# A minibinder for a Vibrio AraC family ligand binding domain

The surface covered by this binder ran along an exposed strand of the target, crossed an aromatic patch bordered by charged side chains, and reached the neighboring loops. The target was an AraC family ligand binding domain-containing protein from Vibrio, and the binder was an 89-residue miniprotein. All the structures and binding changes here came from computation on predicted interfaces, and none was measured.

Target sequence: MPDTVRDVNQHFWSSKIIPYLTIRTTHNSAQSYKAHSHSELSLGIIESGITQLSMPDREIVLKKGDIILIEPNMVHACNPVGGMSRSYHMLYIDNVWCCNVLSKLYGCEITKYSCDLNLFFATESDTNLSDLILLLVNGGVHDVAIDVESYLFNLVSRFCFPQ

Starting binder: MAQIGPYLAELFEEDPEVADNFEEAVEFLEEYLIDDPDAAERFLRFARDEAAEMEDDGDIRSALVAGDNGRTLYLDFSPDGELEDVEVE

Folding the sequences together gives this model.
């Protein structure tokens, strides 16, 4: 019995090929979190189970296939419901990269941004995103890097705007 | 070490044991995963903050899977966010 260290079935993925992206993958975890915030743009997808997203002004239940966009510095916590395990991916996108995307779109230097949607749901699983993530974390980054960048560029273009 | 970012520089001044553990992790990241020291620092700070944000009283293990070479960096954090062990498989 390990007395000092507990494995929470959590893996971080990174690559020199896409240095602005970090992926946190959690499998069958009932781990609870305090309220927190990050400077990165966060994109989550629920692969199985149910999680409750708590924000200062709302609480939302997320289920398999739901995709959540959390703007930089938004206080939040994603926790199990009823002690039940869930599996999900969190993609963290570097703030400077996002600002550069917006600078290209608006034709001027953008250094701060917000997103129209602090939160949105997909009504069905985005199997393309899940497939891209699986390819990335299993050594396929050279094959899908352009598709991943295109997905994230489109996401920032659609949902984020200069402050 | 000439490329140590502001976050790591602050840690080295405040807690030498934590700084030593992060230095090992930065070296792994720079050699195998992230070619940008600022990105490596953000990744390690983020991983540390994630561990500290968990509601629990035990040490936890996180893993980093290399995208290009399949090697894994294991990070064990205390409930206070201190990096207790670094292992590369």
């Amino acid at each position: 019995m390990p007395d000092t260290v507990r494995d929470v079935n959590q893996h971080f993925w990174s690559s020199k090929i896409i240095p602005y992206l970090t992926i946190r993958t959690t499998h069958n975890s009932a781990q609870s979190y305090k309220a927190h915030s990050h400077s990165e743009l966060s994109l989550g997808i629920i692969e199985s189970g149910i999680t409750q997203l708590s924000m200062p002004d709302r609480e939302i239940v997320l289920k398999k296939g739901d995709i959540i966009l959390i703007e930089p510095n938004m206080v939040h916590a994603c926790n199990p419901v009823g002690g039940m395990s869930r599996s999900y991916h969190m993609l963290y996108i570097d703030n400077v990269w996002c600002c550069n995307v917006l600078s290209k779109l608006y034709g001027c230097e953008i250094t701060k941004y917000s997103c129209d949607l602090n939160l949105f749901f997909a009504t069905e699983s985005d199997t393309n995103l899940s497939d891209l993530i699986l390819l990335l974390v299993n050594g396929g980054v050279h094959d899908v890097a352009i598709d991943v960048e295109s997905y994230l560029f489109n996401l920032v273009s659609r949902f984020c705007f200069p402050q | 070490m000439a490329q140590i970012g502001p976050y790591l520089a602050e840690l080295f001044e405040e807690d030498p044991e934590v700084a030593d553990n992060f230095e090992e992790a930065v070296e792994f990241l720079e050699e195998y995963l992230i070619d940008d020291p600022d990105a490596a620092e953000r990744f390690l700070r983020f991983a540390r903050d994630e561990a500290a944000e968990m509601e629990d009283d035990g040490d936890i293990r996180s893993a980093l899977v290399a995208g290009d070479n399949g090697r894994t960096l294991y990070l064990d954090f205390s409930p206070d966010g201190e990096l207790e062990d670094v292992e590369v498989e």

At the outset, the binder's first strand paired with the target backbone at Arg6 and Phe12. Its third helix lay across target Phe12 and Tyr92, with salt bridges to Arg24, Glu40 and Asp94, and the following loop met target Gln31 through Lys34. Each round mutated the incumbent, meaning the best binder up to that point.

1. The outcome of M54N with D68W was a large predicted loss of binding. In the binder's loops, Met54 had rested against target Val8, Gln31 and Tyr33, and Asp68 had hydrogen-bonded to target Ser15. The variant could not be placed reliably, so its contacts were unknown. A short amide may have suited the partly nonpolar site poorly, but the bulky tryptophan could equally have been responsible.

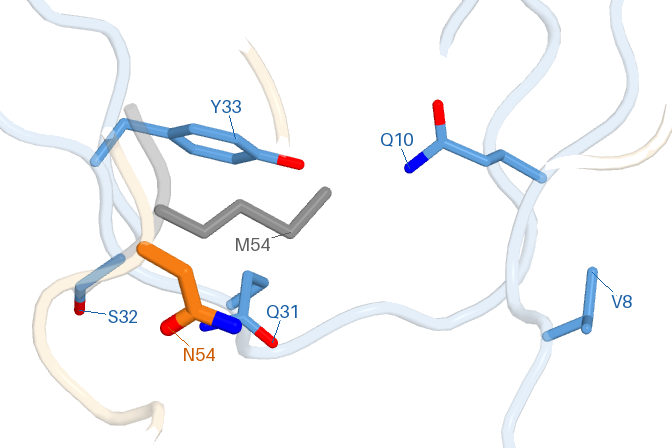
M54N, with the old side chain gray, the new one orange, and target Val8, Gln10, Gln31, Ser32 and Tyr33 blue. Here and below, any dashes link polar atoms that lie close in one sampled model; the text counts only contacts that most of the models share.

2. Against the incumbent, the R61Y and A63G variant lost on predicted affinity. Both first-strand positions kept their backbone pairing, and Tyr61 added contact with target Val5. However, Gly63 lacked alanine's contact with target His11, and binder Leu64 lost touch with target Trp13. Glycine's flexibility and missing side chain may have outweighed anything the tyrosine offered.

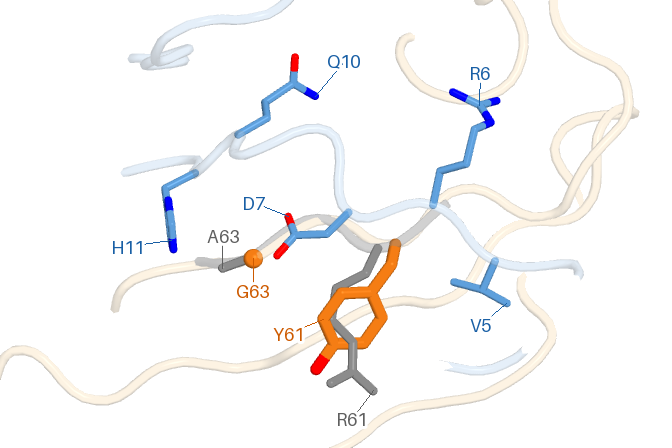
R61Y and A63G with target Val5, Arg6, Gln10 and His11.

3. With L33Y and M54Y, the binder was expected to bind less strongly. Leu33, in the second helix, had only grazed target Ser14 through Lys16, whereas Met54 had sat against target Val8, Gln31 and Tyr33. No trustworthy arrangement emerged to explain the loss. Both replacements of Met54 had now fared poorly, though neither had been made alone.

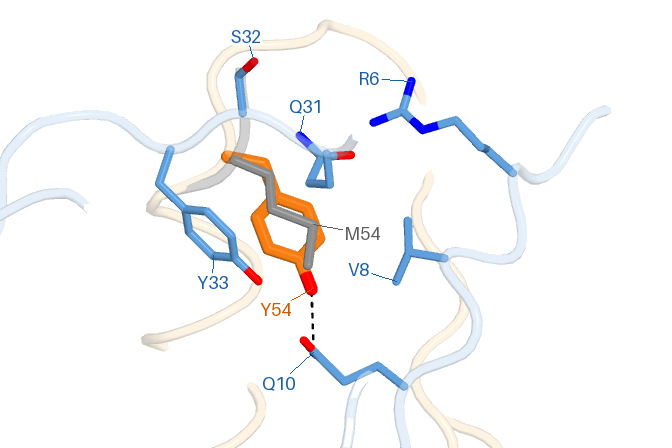
M54Y with target Val8, Gln31 and Tyr33.

4. V65S with D68E brought a predicted gain in binding, and this variant became the incumbent. In the first strand, Ser65 kept valine's contact with target His11 and backbone pairing with Phe12, while adding a hydrogen bond to His11 and backbone pairing with Ser14. Binder Glu68 exchanged the bond to target Ser15 for contacts with Gly139 and Val141. Longer strand pairing was a plausible reason, although the mutations' effects could not be separated.

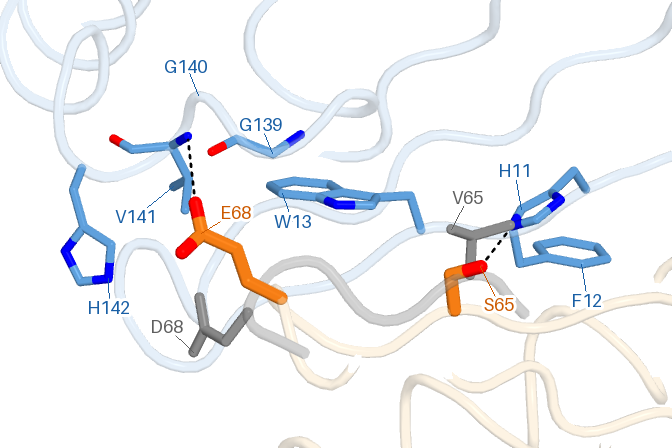
V65S and D68E with target His11, Phe12, Gly139 and Val141.

5. The E50L variant fell behind the new incumbent on modelled affinity. From the third helix, Glu50 had formed a salt bridge with target Arg24, hydrogen-bonded to Tyr33 and Tyr92, and touched Phe12. Leucine still reached Arg24 and Tyr33 but made none of those polar bonds. For all its aromatic rings, this site apparently preferred a carboxylate.

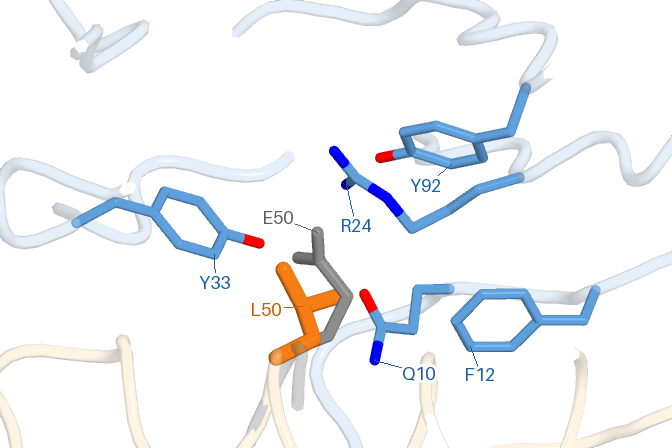
E50L with target Phe12, Arg24, Tyr33 and Tyr92.

6. Carrying F43R and A52E in its third helix, the binder was predicted to bind about as strongly, and the incumbent stayed. Phe43 had lain against target Phe12, Trp13, Ser14 and Thr22. Arginine instead hydrogen-bonded to Ser14, Thr22 and the backbone of Pro19, perhaps making up for the lost aromatic contacts. Binder position 52 held target Lys34 through its backbone with either side chain.

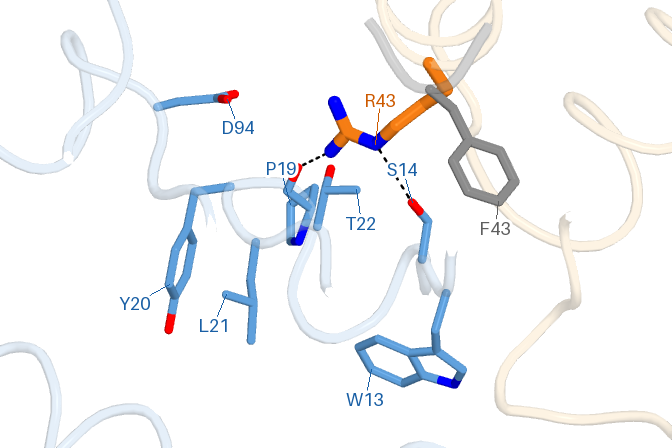
F43R with target Trp13, Ser14, Pro19 and Thr22.

7. The outcome of F46H, E50D, D57E and R61M was a computed gain in binding, and all were carried forward. In the third helix, His46 stayed against target Thr22, Glu40 and Tyr92 but left Phe12. The shorter Asp50 kept the salt bridge to target Arg24 and hydrogen-bonded to Gln10 in place of Tyr92. Met61 added contact with target Asp7, while loop position 57 had no lasting partner before or after. Keeping an acid at 50 probably mattered, but no single mutation could be credited.

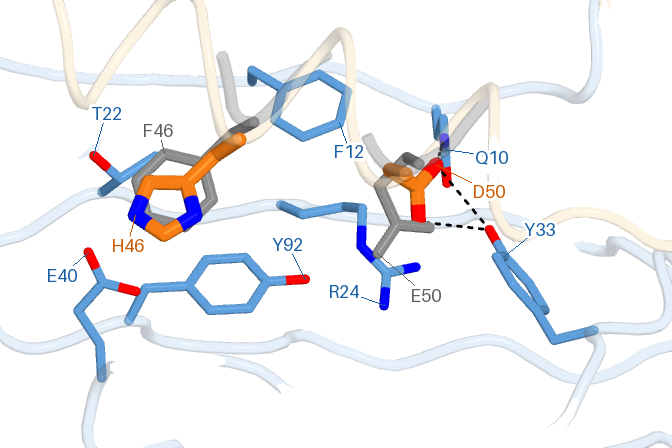
E50D and F46H with target Gln10, Thr22, Arg24, Glu40 and Tyr92.

8. Against that incumbent, the A47M, E57Y, M61H and S65I variant lost heavily on predicted affinity. Met47 preserved the third helix's contact with target Phe12, and Tyr57 gained a hydrogen bond to target Asp7. But His61 no longer paired with target Arg6, and Ile65 gave up the bonds to target His11, Phe12 and Ser14. The strand seemed to have loosened at both ends.

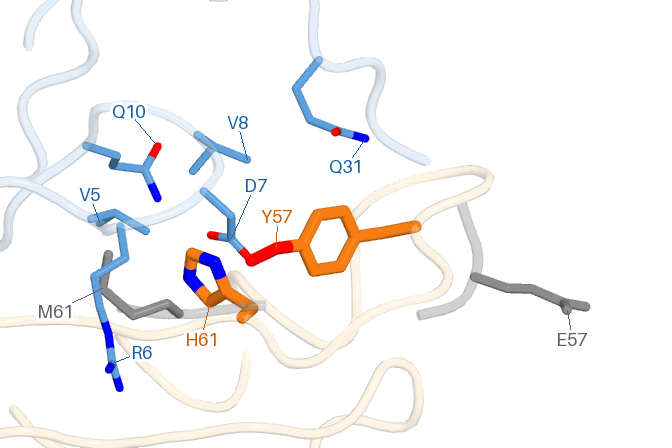
M61H and E57Y with target Arg6, Asp7, Val8 and Gln10.

9. With E31R, F43Y, R45Y and E68L, the binder was expected to bind far less strongly. In the second helix, Arg31 lost a backbone hydrogen bond to target Lys16. In the third, Tyr43 retained only target Ser14, and Tyr45 could not replace arginine's salt bridge to target Glu40. Position 68 had no stable partner in either model, so the helical losses were the likelier explanation.

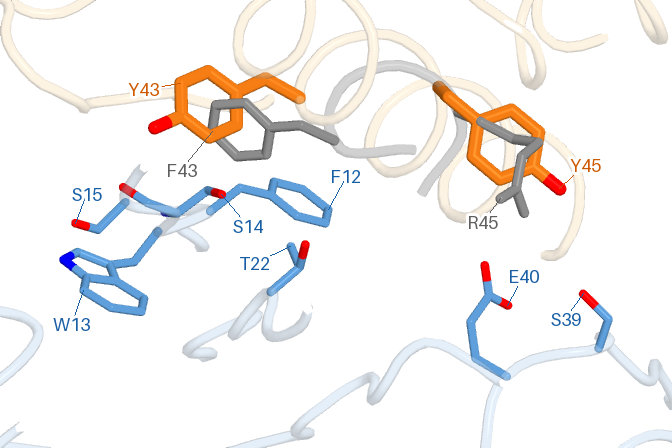
F43Y and R45Y with target Phe12, Ser14, Thr22 and Glu40.

10. D35E with E53I produced no real change in predicted binding, and neither was kept. Loop residue Glu35 lost aspartate's salt bridge to target Lys16. At the end of the third helix, Ile53 reproduced glutamate's contacts with target Tyr33 and His36 and its backbone pairing with Lys34, suggesting that charge mattered little there.

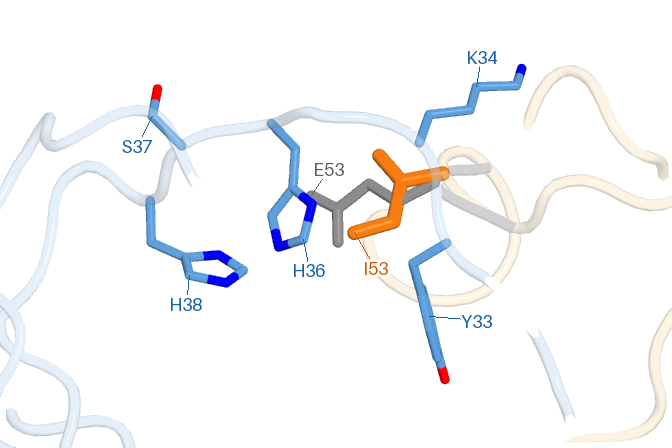
E53I with target Tyr33, Lys34 and His36.

11. The F43M variant won on predicted affinity and replaced the incumbent. Methionine touched the same target residues as phenylalanine: Phe12, Trp13, Ser14 and Thr22. Nearby, binder Ile34 settled against target Ser14 and Ser15, and binder His46 shifted its packing from target Glu40 to Phe12. This lone mutation earned the credit, possibly because a flexible, unbranched chain let its neighbors fit more closely.

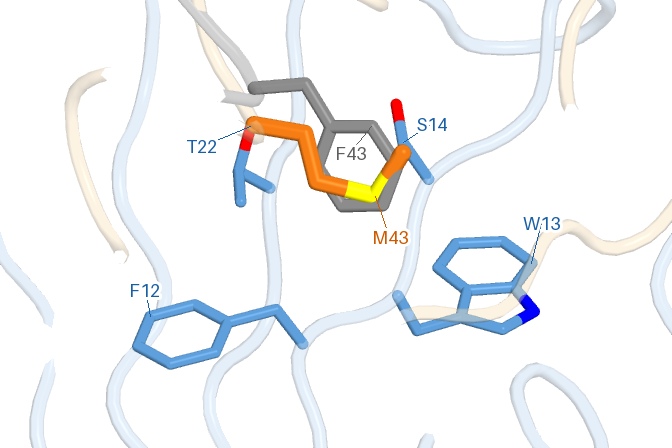
F43M with target Phe12, Trp13, Ser14 and Thr22.

12. Given I34L, M43L, E57Q and E68K, the binder was predicted to bind much more weakly. Loop residue Leu34 lost target Ser14 and Ser15, and the branched Leu43 missed target Thr22. In this incumbent, Glu68 had hydrogen-bonded to target Ser15 and the backbone of Lys16 and Ile17, and lysine kept none of that. A new bond from Gln57 to target Gln31 evidently did not compensate.

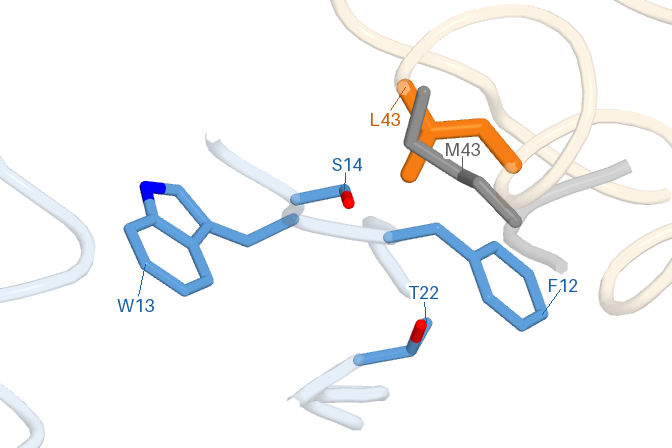
M43L with target Phe12, Trp13, Ser14 and Thr22.

13. The outcome of H46R, E53S, S65G and E68I was a large computed loss of binding. Arg46 made a salt bridge with target Glu40, and Ser53 preserved the old contacts. However, Gly65 lost backbone pairing with target Ser14, and Ile68 let go of target Ser15 through Ile17. Release of that stretch, as in the previous round, was a plausible cause.

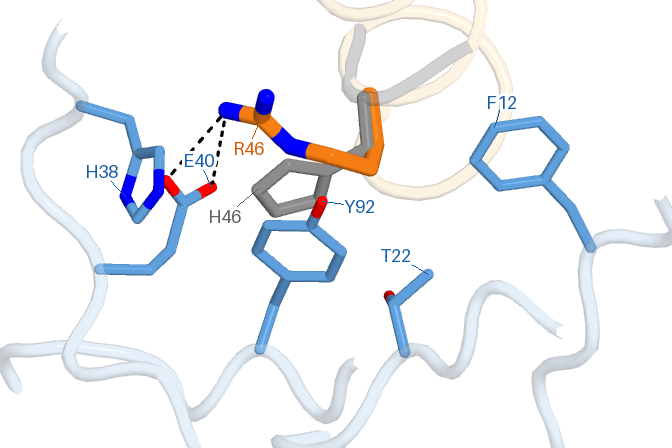
H46R with target Phe12, Thr22, His38, Glu40 and Tyr92.

14. Against the incumbent, the E55Y variant roughly tied on modelled affinity and was set aside. Either loop residue paired with the backbone of target Ser32 and lay along Ser32, Tyr33 and Lys34. Tolerance of so different a side chain suggested that the main chain did much of the work.

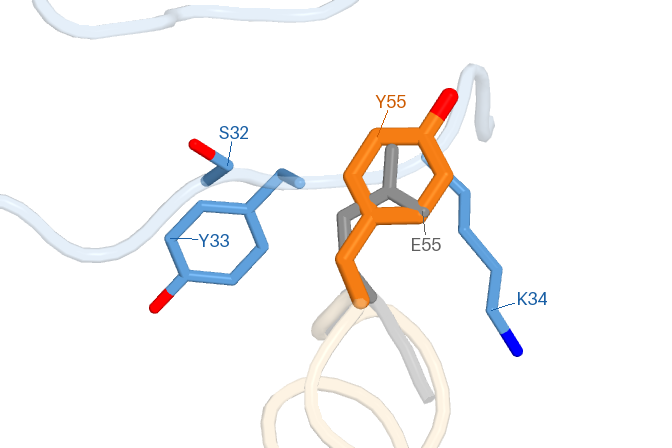
E55Y with target Ser32, Tyr33 and Lys34.

15. With D35W, A39L, A47L and D76L, the binder was expected to bind far less strongly. Trp35 met target Lys16, as did third-helix Leu39, whose alanine had touched target Pro19. Leu47 still contacted target Phe12, and second-strand Leu76 target Val5. Elsewhere, binder Met61 and Ser62 lost hydrogen bonds to target Val8 and Gln10, respectively. Enlarging the alanines may have wedged the surfaces apart.

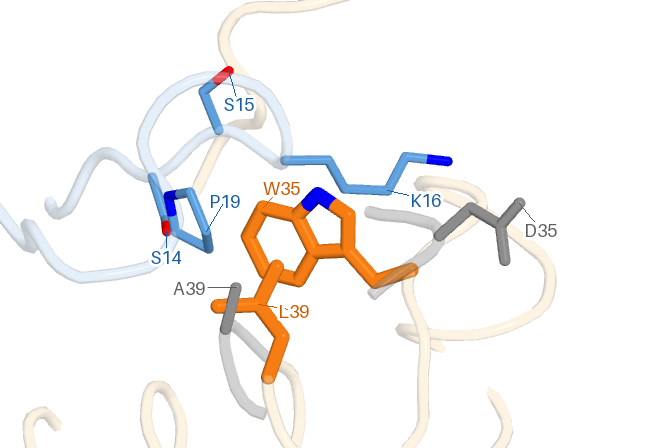
A39L and D35W with target Ser14, Ser15, Lys16 and Pro19.

16. G58E with S62I led to a large predicted loss of binding. Loop residue Glu58 gained a salt bridge to target Arg6. In the first strand, Ile62 touched target Gln10 and Phe12 but lacked serine's hydrogen bond to Gln10, and binder Glu53 lost contact with target Tyr33. Crowding at 62 or the loss of glycine's freedom at 58 could have outweighed the new charge pair.

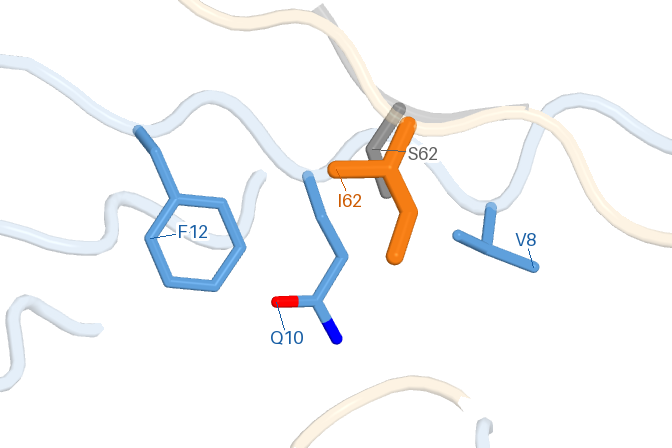
S62I with target Val8, Gln10 and Phe12.

17. The D38E and I60T variant lost to the incumbent on computed affinity. Position 38, in the third helix, had no persistent target contact in either form. In the first strand, Thr60 gained a hydrogen bond to target Arg6 but lost isoleucine's contact with Val8, and binder Met61 stopped pairing with that valine. The larger hydrophobic side chain had probably helped seat the strand.

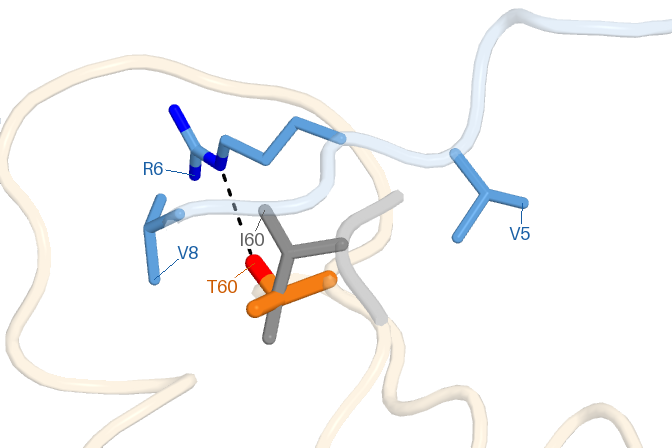
I60T with target Val5, Arg6 and Val8.

18. With Y32V alone, the binder was predicted to bind less strongly. Neither residue at this second-helix position held the target consistently, so direct contacts did not explain the result. Binder Ile34 lost target Ser14 and Ser15, however, and binder Met43 lost target Thr22. The tyrosine may have supported those residues from within the binder.

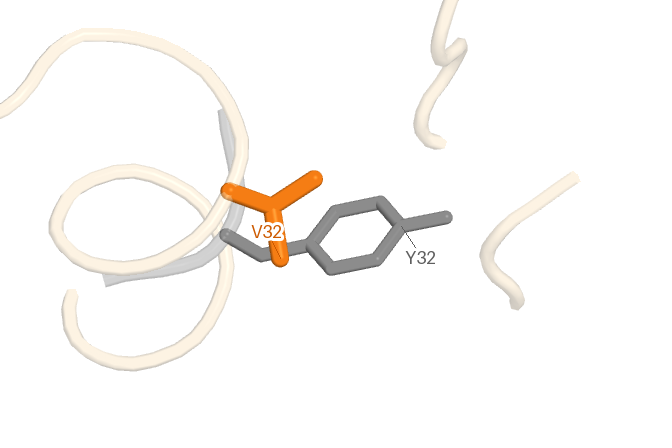
Y32V, with no target residue near enough to be drawn.

The best design overall was the incumbent from round 11, carrying F43M, F46H, E50D, D57E, R61M, V65S and D68E. Its predicted binding was far better than that of the starting design, and its interface was modelled with confidence.

Final binder: MAQIGPYLAELFEEDPEVADNFEEAVEFLEEYLIDDPDAAERMLRHARDDAAEMEDEGDIMSALSAGENGRTLYLDFSPDGELEDVEVE

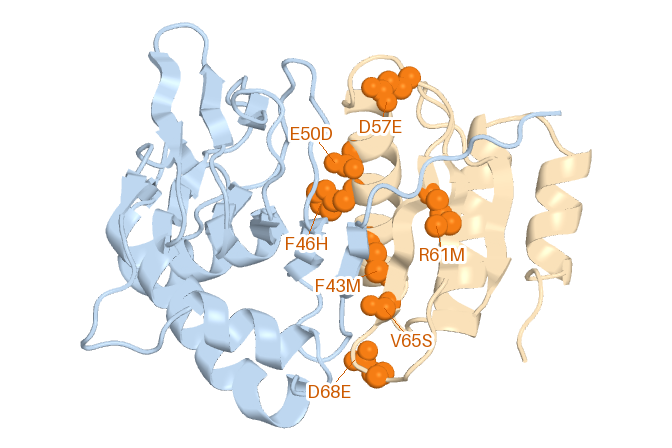
The whole final complex, with the target pale blue, the binder pale orange, and side chains that differ from the start as orange spheres.

So what did this target want? The predictions favored a binder that paired along its backbone from Arg6 to Ser14. On the binder's side, that meant hydrophobic Ile60 beside target Val8, Met61 against target Asp7, and small side chains at Ser62, Ala63 and Ser65, with the serines available for hydrogen bonds. Just beyond, an acidic Glu68 could hold target Ser15 through Ile17, although its contacts varied between models.

On the binder's third helix, the clearest preferences were for flexible, nonpolar methionine at 43 and an acid at 50 facing target Arg24. The favored design also kept alanines at 39 and 47, His46 against target Tyr92, and Arg42 and Arg45 at the acidic edge formed by target Glu40 and Asp94. Elsewhere in the binder, Met54 covered target Val8 and Tyr33, and Tyr32 seemed to lend indirect support. Binder positions 52, 53 and 55, which bonded through their backbones, appeared more forgiving.

The predictions disfavored trading the acid at 50 for leucine or the tyrosine at 32 for valine. Less certainly, because these mutations came in groups, they disfavored glycine in the pairing strand, bulk at the small positions, and replacing Met54 or the acid at 68. An added salt bridge or hydrogen bond did not rescue any variant whose backbone pairing along the strand had frayed.